Q: The target is an F-box associated domain-containing protein from Caenorhabditis nigoni. Its site mixes greasy side chains with scattered charges across helices, strands and loops. How can a nanobody cover the former while accommodating the latter?

The target sequence is: MYIRIEIQLEQMKTILESWVAGRNREMEIGFFRIDKLTDQDHKALFSGIKTQDTQLTGVEITSFLVSTIDLHKMRFPSSTITVDIVRKSDGMRATVIEGDKRNMFVMVWSESNLRMIGQEID

The starting nanobody is: QVQLVESGGGLVQAGGSLRLSCAASGFTASKHHTWWYRQAPGKEREWVAAISGRDGRTWYADSVKGRFTISRDNAKNTVYLQMNSLKPEDTAVYYCNVIIIRRGGRRDKYWGQGTQVTVSA

Folding the sequences together gives this model.
């Protein structure tokens, strides 16, 4: 399921925490516009959430993102936090990408999402 | 077993051309994004070009735009890098790379062994 909404920082933190806990399983791609996000808020957002290195370059991430309708405008994030989060119930991975300081993307690496963006699972 | 084998490197004079090949086995190149990278001695590896698996869309680093072209021959399961108007600054080992996405979202990166390109003044 594709989600595009405008939210506050605390709502975004709740969304990430809920997804990690095994809720919001329908989310495949999320685009979130976060009002009044400061640079310090970026650290607070992931407080209490276990993150891992995505192990992808920005070019590789951008190549996958360009395959979606809403994300094809992004040629390359000018400033980026990119981290993986892992859903505790089944080990599913998602990548959280912060583009400009008011936009945040979540991409779940599910089979259904990969098919939607034209990528096959082996 | 996933494997990438680069070929077509060599010594060429500035202004010349080379075509690199990346022969793929163990996966279908038209189903996955493929990238070319290069690494000069003492420098970090840098991205050169990419081709998408789905629609064959291409992207290039600013330093090679207009001179290099990435393409794919699906029948041969091979990705190419056509390099024109070569400069001494293009001297590097060129690598192709694929990222295979597994169930659960694990990403396995595969690299070829590389092919040397040397551009003399």
């Amino acid at each position: 399921m594709y989600i595009r909404i405008e939210i506050q920082l605390e709502q975004m933190k709740t969304i990430l925490e809920s997804w990690v806990a095994g809720r919001n399983r329908e989310m495949e791609i999320g685009f979130f516009r976060i009002d009044k996000l400061t640079d310090q808020d970026h650290k607070a957002l992931f407080s209490g959430i276990k993150t891992q290195d995505t192990q992808l370059t920005g070019v590789e991430i951008t190549s996958f993102l360009v395959s979606t309708i809403d994300l094809h405008k992004m040629r390359f994030p000018s400033s980026t936090i990119t981290v993986d989060i892992v859903r505790k119930s089944d080990g599913m991975r998602a990548t959280v990408i912060e583009g400009d300081k008011r936009n945040m993307f979540v991409m779940v690496w599910s089979e259904s999402n990969l098919r939607m963006i034209g990528q096959e699972i082996d | 077993q996933v494997q990438l084998v680069e070929s077509g490197g060599g010594l060429v004079q500035a202004g010349g051309s080379l075509r690199l090949s990346c022969a793929a086995s163990g996966f279908t190149a038209s189903k996955h994004h493929t990238w070319w990278y290069r690494q000069a001695p003492g420098k970090e590896r840098e991205w050169v070009a990419a081709i998408s698996g789905r629609d064959g869309r291409t992207w290039y680093a600013d330093s090679v735009k207009g001179r290099f072209t990435i393409s794919r021959d699906n029948a041969k399961n091979t990705v190419y890098l056509q390099m024109n108007s070569l400069k001494p600054e293009d001297t590097a080992v060129y690598y192709c790379n694929v990222i295979i996405i597994r169930r659960g979202g694990r990403r396995d990166k595969y690299w070829g062994q590389g092919t040397q390109v040397t551009v003399s003044a």

A: Its CDR1 lies against the helix bearing target Glu60, Ser63 and Phe64, while CDR3 reaches target Leu56, Trp109 and the C-terminal tail. Numbering is sequential along each chain. All structures and outcomes here are computed, not measured. Each variant is compared with the parent sequence, the best design so far.

Q: What do N97S and K109D in CDR3 do?

A: The modelled interface deteriorates sharply, and no reliable pose emerges. Binder Asn97 only grazed target Glu60, but Lys109 formed a salt bridge with it and touched target Gln55 and Leu56. Aspartate probably repels Glu60, though the two effects cannot be separated.

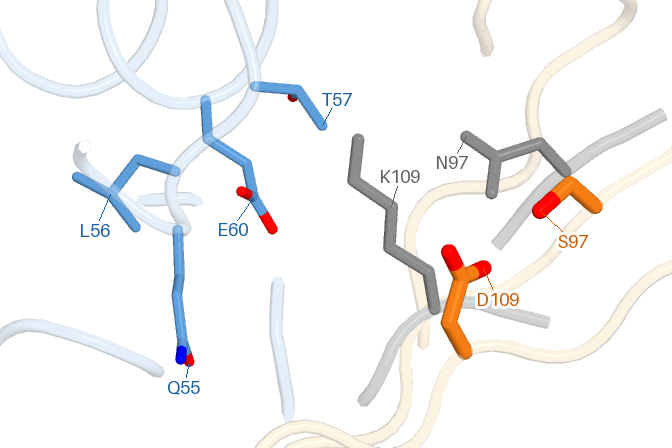
K109D and N97S near target Gln55, Leu56, Thr57 and Glu60, with old side chains gray, new ones orange and target residues blue. Each close-up shows one of several predicted models, with close polar atoms joined by dashes; the text follows the consensus of the predictions, so the two can differ.

Q: And R102D with R106D, in the same loop?

A: Again the modelled interface deteriorates greatly, leaving the binder's placement uncertain. Binder Arg102 rested against target Asp122, and Arg106 sat near target Arg93. An acid beside Asp122 may cost more than relieving the arginine repulsion gains.

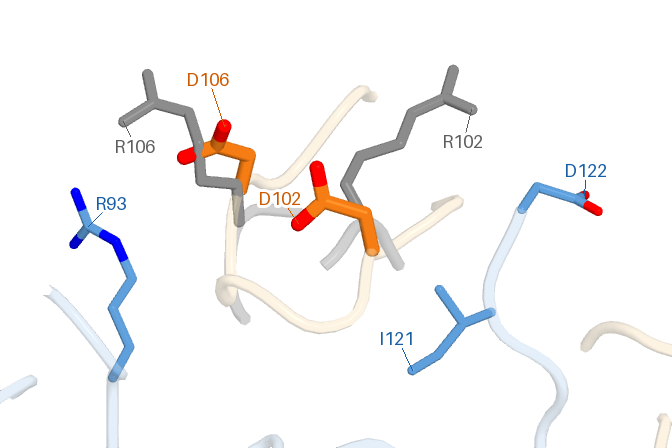
R102D and R106D laid onto the earlier pose, near target Arg93, Ile121 and Asp122.

Q: What about K31L in CDR1?

A: The modelled interface holds level. Binder Lys31 paired with target Glu120, whereas leucine lies against target Gly118, and nearby hydrogen bonds rearrange. That salt bridge appears dispensable.

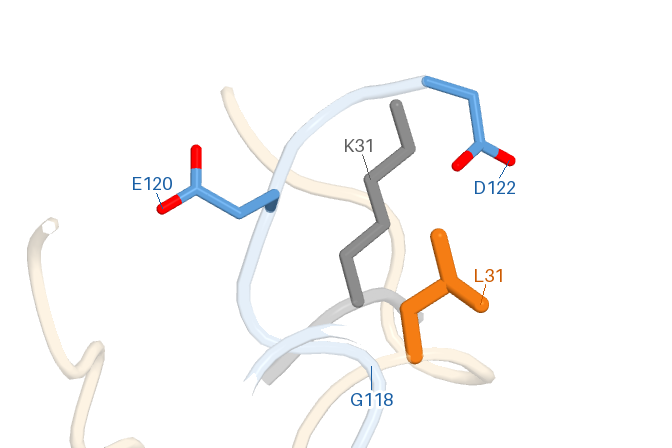
K31L near target Gly118, Glu120 and Asp122.

Q: How do I100R and G105M in CDR3 fare?

A: They make the modelled interface deteriorate severely, with no dependable pose. Binder Ile100 leaned on target Asp122, while Gly105 skimmed target Arg93 and Trp109. The loop may need glycine's flexibility or small size, but either substitution could be responsible.

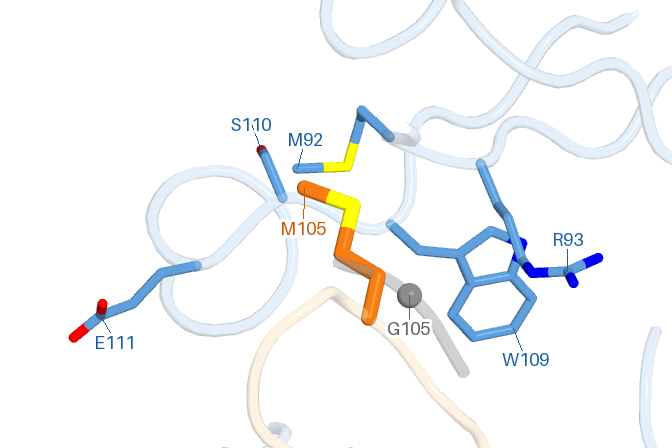
G105M laid onto the earlier pose, near target Met92, Arg93, Trp109, Ser110 and Glu111.

Q: Suppose W35R in CDR1 accompanies G105D?

A: The modelled interface deteriorates drastically, and no convincing complex forms. Binder Trp35 covered target Glu60, Ser63 and Phe64 and hydrogen-bonded to Ser63. Arginine is probably a poor replacement for that broad ring, although the loss of binder Gly105 confounds the comparison.

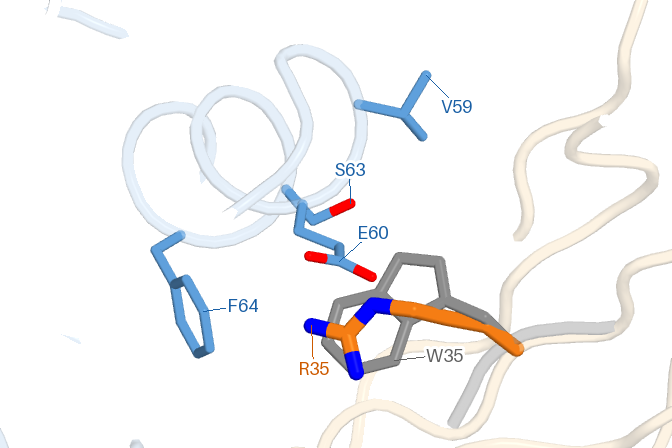
W35R laid onto the earlier pose, near target Val59, Glu60, Ser63 and Phe64.

Q: What follows from R103N and R107S in CDR3?

A: The modelled interface deteriorates. Binder Arg103 formed a salt bridge with target Glu111, whereas asparagine only brushes target Ile121. Binder Arg107 paired with target Asp84, bonded to Thr54's backbone and lay against Leu56 and Trp109; serine offers just a hydrogen bond to target Gln55. A new salt bridge from binder Arg102 to target Asp122 apparently cannot compensate.

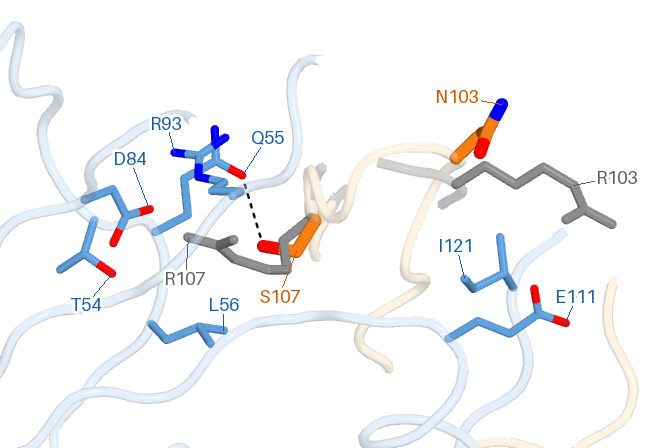
R107S and R103N near target Thr54, Gln55, Leu56, Asp84, Arg93, Glu111 and Ile121.

Q: And R54H in CDR2 with K109H?

A: The modelled interface deteriorates markedly, and the binder sits differently. Binder Arg54 touched target Ile117 and Gly118, but histidine finds no lasting partner. Binder His109 lies against target Thr57, Val59 and Glu60, with a hydrogen bond to Glu60 replacing the salt bridge. Both variants lacking Lys109 fare badly, suggesting its charge matters, though neither isolates it.

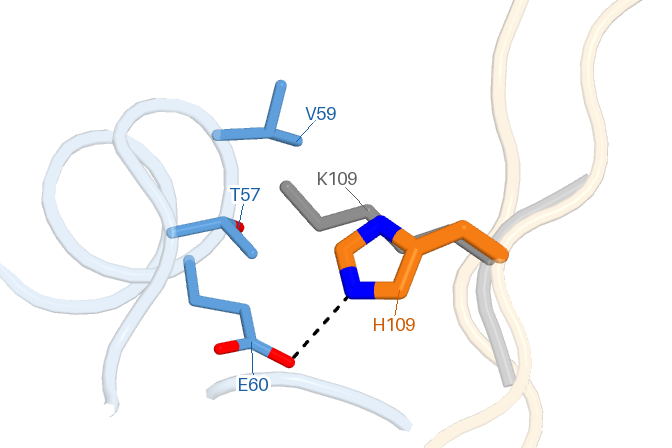
K109H near target Thr57, Val59 and Glu60, with the old binder laid onto the new pose.

Q: What happens with I99K and R107Y in CDR3?

A: There is a large deterioration in the modelled interface, with no trustworthy pose. Binder Ile99 nestled against target Leu56, Glu60 and Phe64, a largely greasy spot where burying lysine could be costly. Tyrosine also gives up binder Arg107's salt bridge to target Asp84.

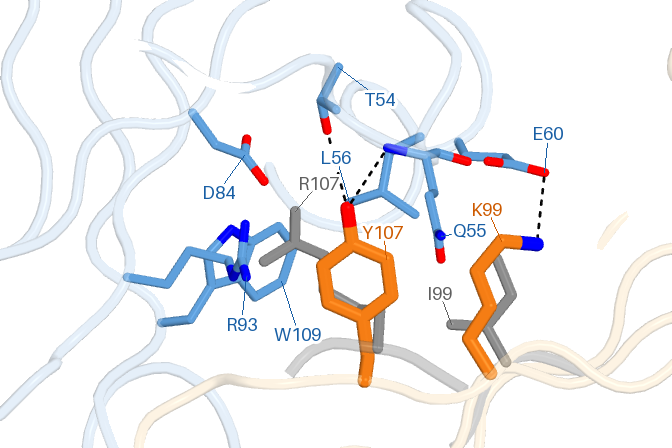
R107Y and I99K near target Thr54, Gln55, Leu56, Glu60, Asp84, Arg93 and Trp109.

Q: How about H33W in CDR1 with R106S?

A: The modelled interface improves, making this the parent sequence. Like histidine, binder Trp33 contacts target Ser63 and Phe64, but it hydrogen-bonds to target Ile117's backbone in place of the old side-chain bonds to Ser63 and Gln119. Binder Ser106 removes a positive charge beside target Arg93. The larger ring and reduced repulsion could both help, despite losses including binder Lys31's salt bridge.

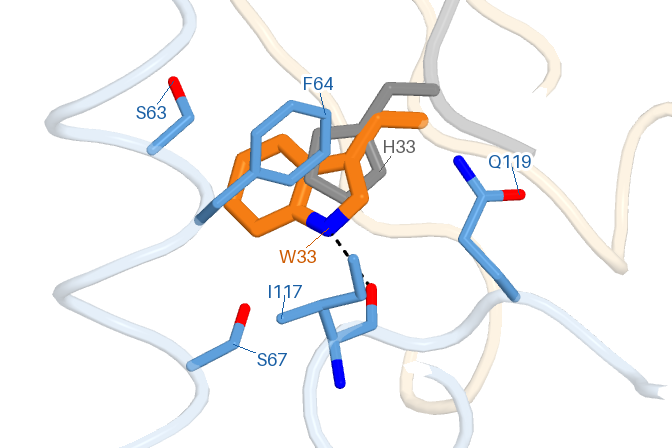
H33W near target Ser63, Phe64, Ser67, Ile117 and Gln119.

Q: What do G104Y and R107H in CDR3 bring?

A: Together they improve the modelled interface, and both carry forward. Binder Tyr104 keeps glycine's backbone bond with target Arg93 and adds contact with target Met92. Binder His107 hydrogen-bonds to target Thr54 and Asp84 and still touches Leu56, plausibly keeping useful contacts without arginine's repulsion of Arg93. Elsewhere, CDR2 gains backbone bonds with target Gly118, while binder Ile101 loses touch with target Phe64.

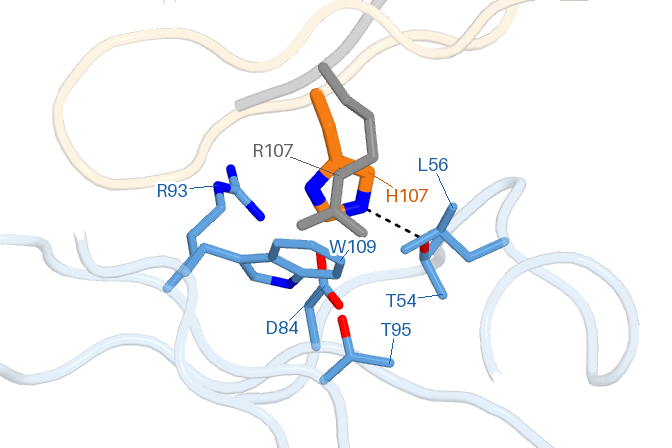
R107H near target Thr54, Leu56, Asp84, Arg93, Thr95 and Trp109.

Q: And I101F alone, in CDR3?

A: With this substitution the modelled interface improves, and it joins the parent sequence. Binder Phe101 keeps isoleucine's contacts with target Trp109, Leu114 and Gln119 and the backbone bond with Asp122, while also reaching Phe64. The ring probably fills this hydrophobic pocket more completely.

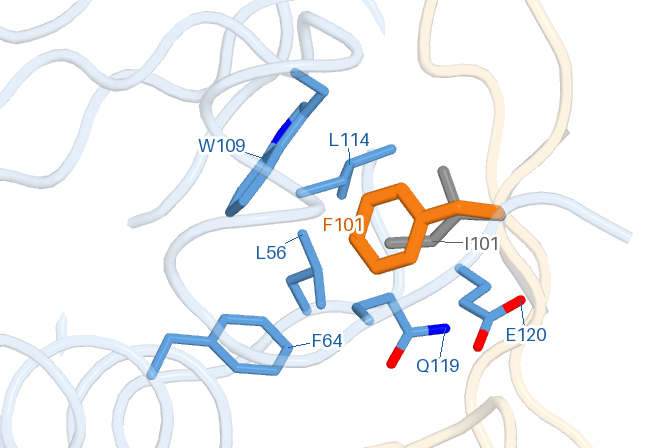
I101F near target Leu56, Phe64, Trp109, Leu114, Gln119 and Glu120.

Q: What comes of I100V and D108L in that loop?

A: The modelled interface is essentially unchanged, so neither is kept. Binder Val100 rests on target Asp122 as isoleucine did, and binder position 108 only skims target Gln55 with either side chain.

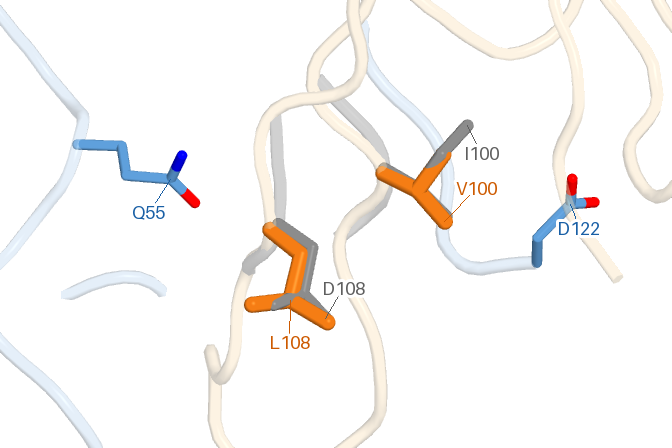
I100V and D108L near target Gln55 and Asp122.

Q: What does the reversion Y104G do?

A: It leaves the modelled interface about the same, and the parent sequence keeps tyrosine. Contact with target Met92 disappears, but the backbone bond with target Arg93 survives. This suggests the earlier gain owed more to R107H than to the tyrosine ring.

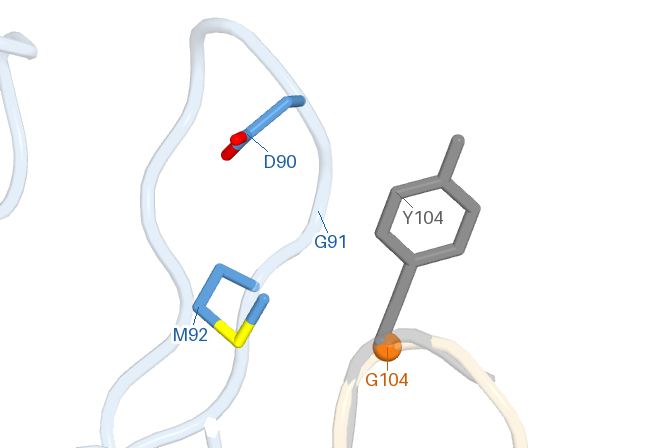
Y104G near target Asp90, Gly91 and Met92.

Q: And W59T in CDR2 with F101S?

A: Here the modelled interface deteriorates. Binder Trp59 lay against target Thr62 and Ser63, whereas threonine hardly reaches the helix. Binder Ser101 keeps target Leu114 and the Asp122 backbone bond, and hydrogen-bonds to Gln119, but abandons Phe64 and Trp109. Lost aromatic coverage at either position could explain the decline.

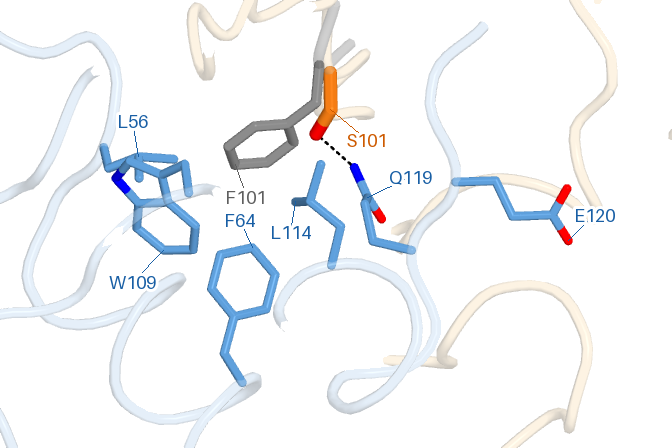
F101S near target Leu56, Phe64, Trp109, Leu114, Gln119 and Glu120.

Q: How does H32K in CDR1 compare?

A: The modelled interface neither improves nor deteriorates appreciably, so histidine stays. Binder Lys32 trades a hydrogen bond to target Gln119 for one to Glu120's backbone and a salt bridge with Asp122. CDR2 meanwhile loses its backbone bonds with target Gly118, perhaps cancelling the gain.

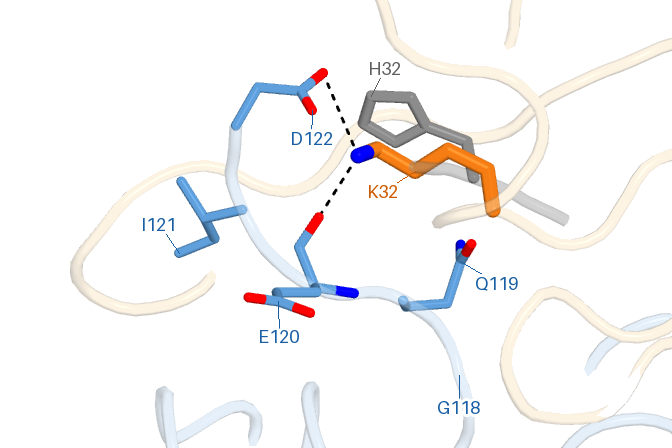
H32K near target Gly118, Gln119, Glu120, Ile121 and Asp122.

Q: What about F27V in CDR1 with R54V?

A: Little changes in the modelled interface, and the parent sequence stands. Binder Phe27 only grazed target Asp122, and valine there has no steady partner. Binder Val54 loses arginine's hydrogen bond to target Arg115's backbone, but keeps the backbone bond with Gly118 and touches Glu120. Arginine seems unnecessary in this setting.

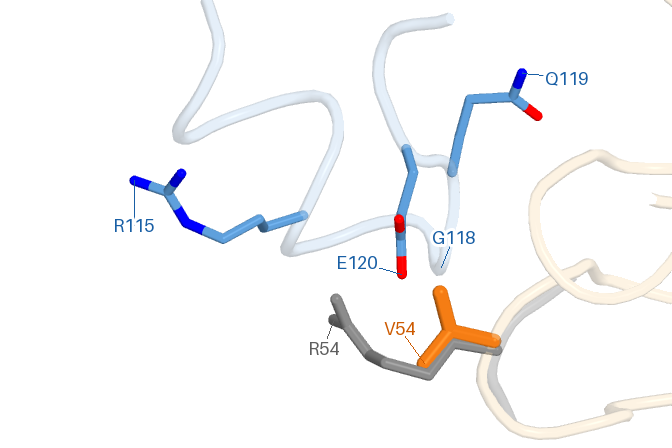
R54V near target Arg115, Gly118, Gln119 and Glu120.

Q: Which design is best overall?

A: The one carrying H33W, I101F, G104Y, R106S and R107H. Its modelled interface is confidently placed and greatly improved over the start.

Its sequence is: QVQLVESGGGLVQAGGSLRLSCAASGFTASKHWTWWYRQAPGKEREWVAAISGRDGRTWYADSVKGRFTISRDNAKNTVYLQMNSLKPEDTAVYYCNVIIFRRYGSHDKYWGQGTQVTVSA

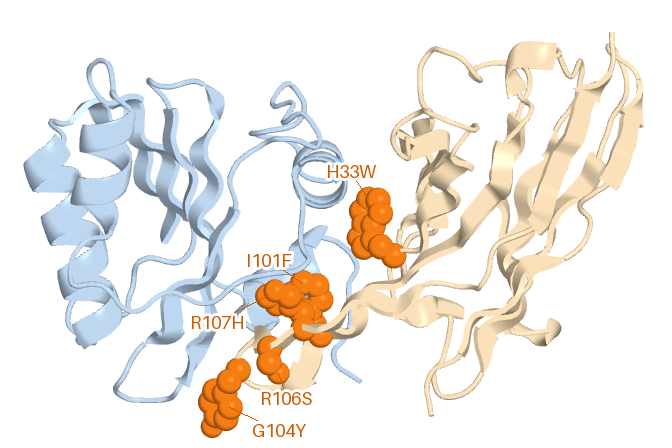
The whole final complex, with the target pale blue, the binder pale orange and side chains that differ from the start as orange spheres.

Q: So what does this target want from a binder?

A: The predictions favor aromatic coverage of target Phe64 and its surroundings. Binder Phe101, in the pocket shared with target Trp109 and Leu114, has the clearest support. Binder Trp33, Trp35 and Trp59 cover the helix, and Ile99 supplies a hydrophobic contact with target Leu56, though these were only varied in pairs.

Around that core, the predictions favor binder Lys109 opposite target Glu60, His107 hydrogen-bonding to target Thr54 and Asp84, and a small neutral residue at binder position 106 beside target Arg93. Backbone bonds with target Arg93, Gly118 and Asp122 tolerate some side-chain changes, and binder positions 27, 31, 32, 104 and 108 appear permissive.

With the same caution about paired substitutions, the predictions argue against acids facing target Glu60 or Asp122, charges at binder positions 35 and 99, replacing binder Gly105, and shrinking the central aromatics to small polar residues.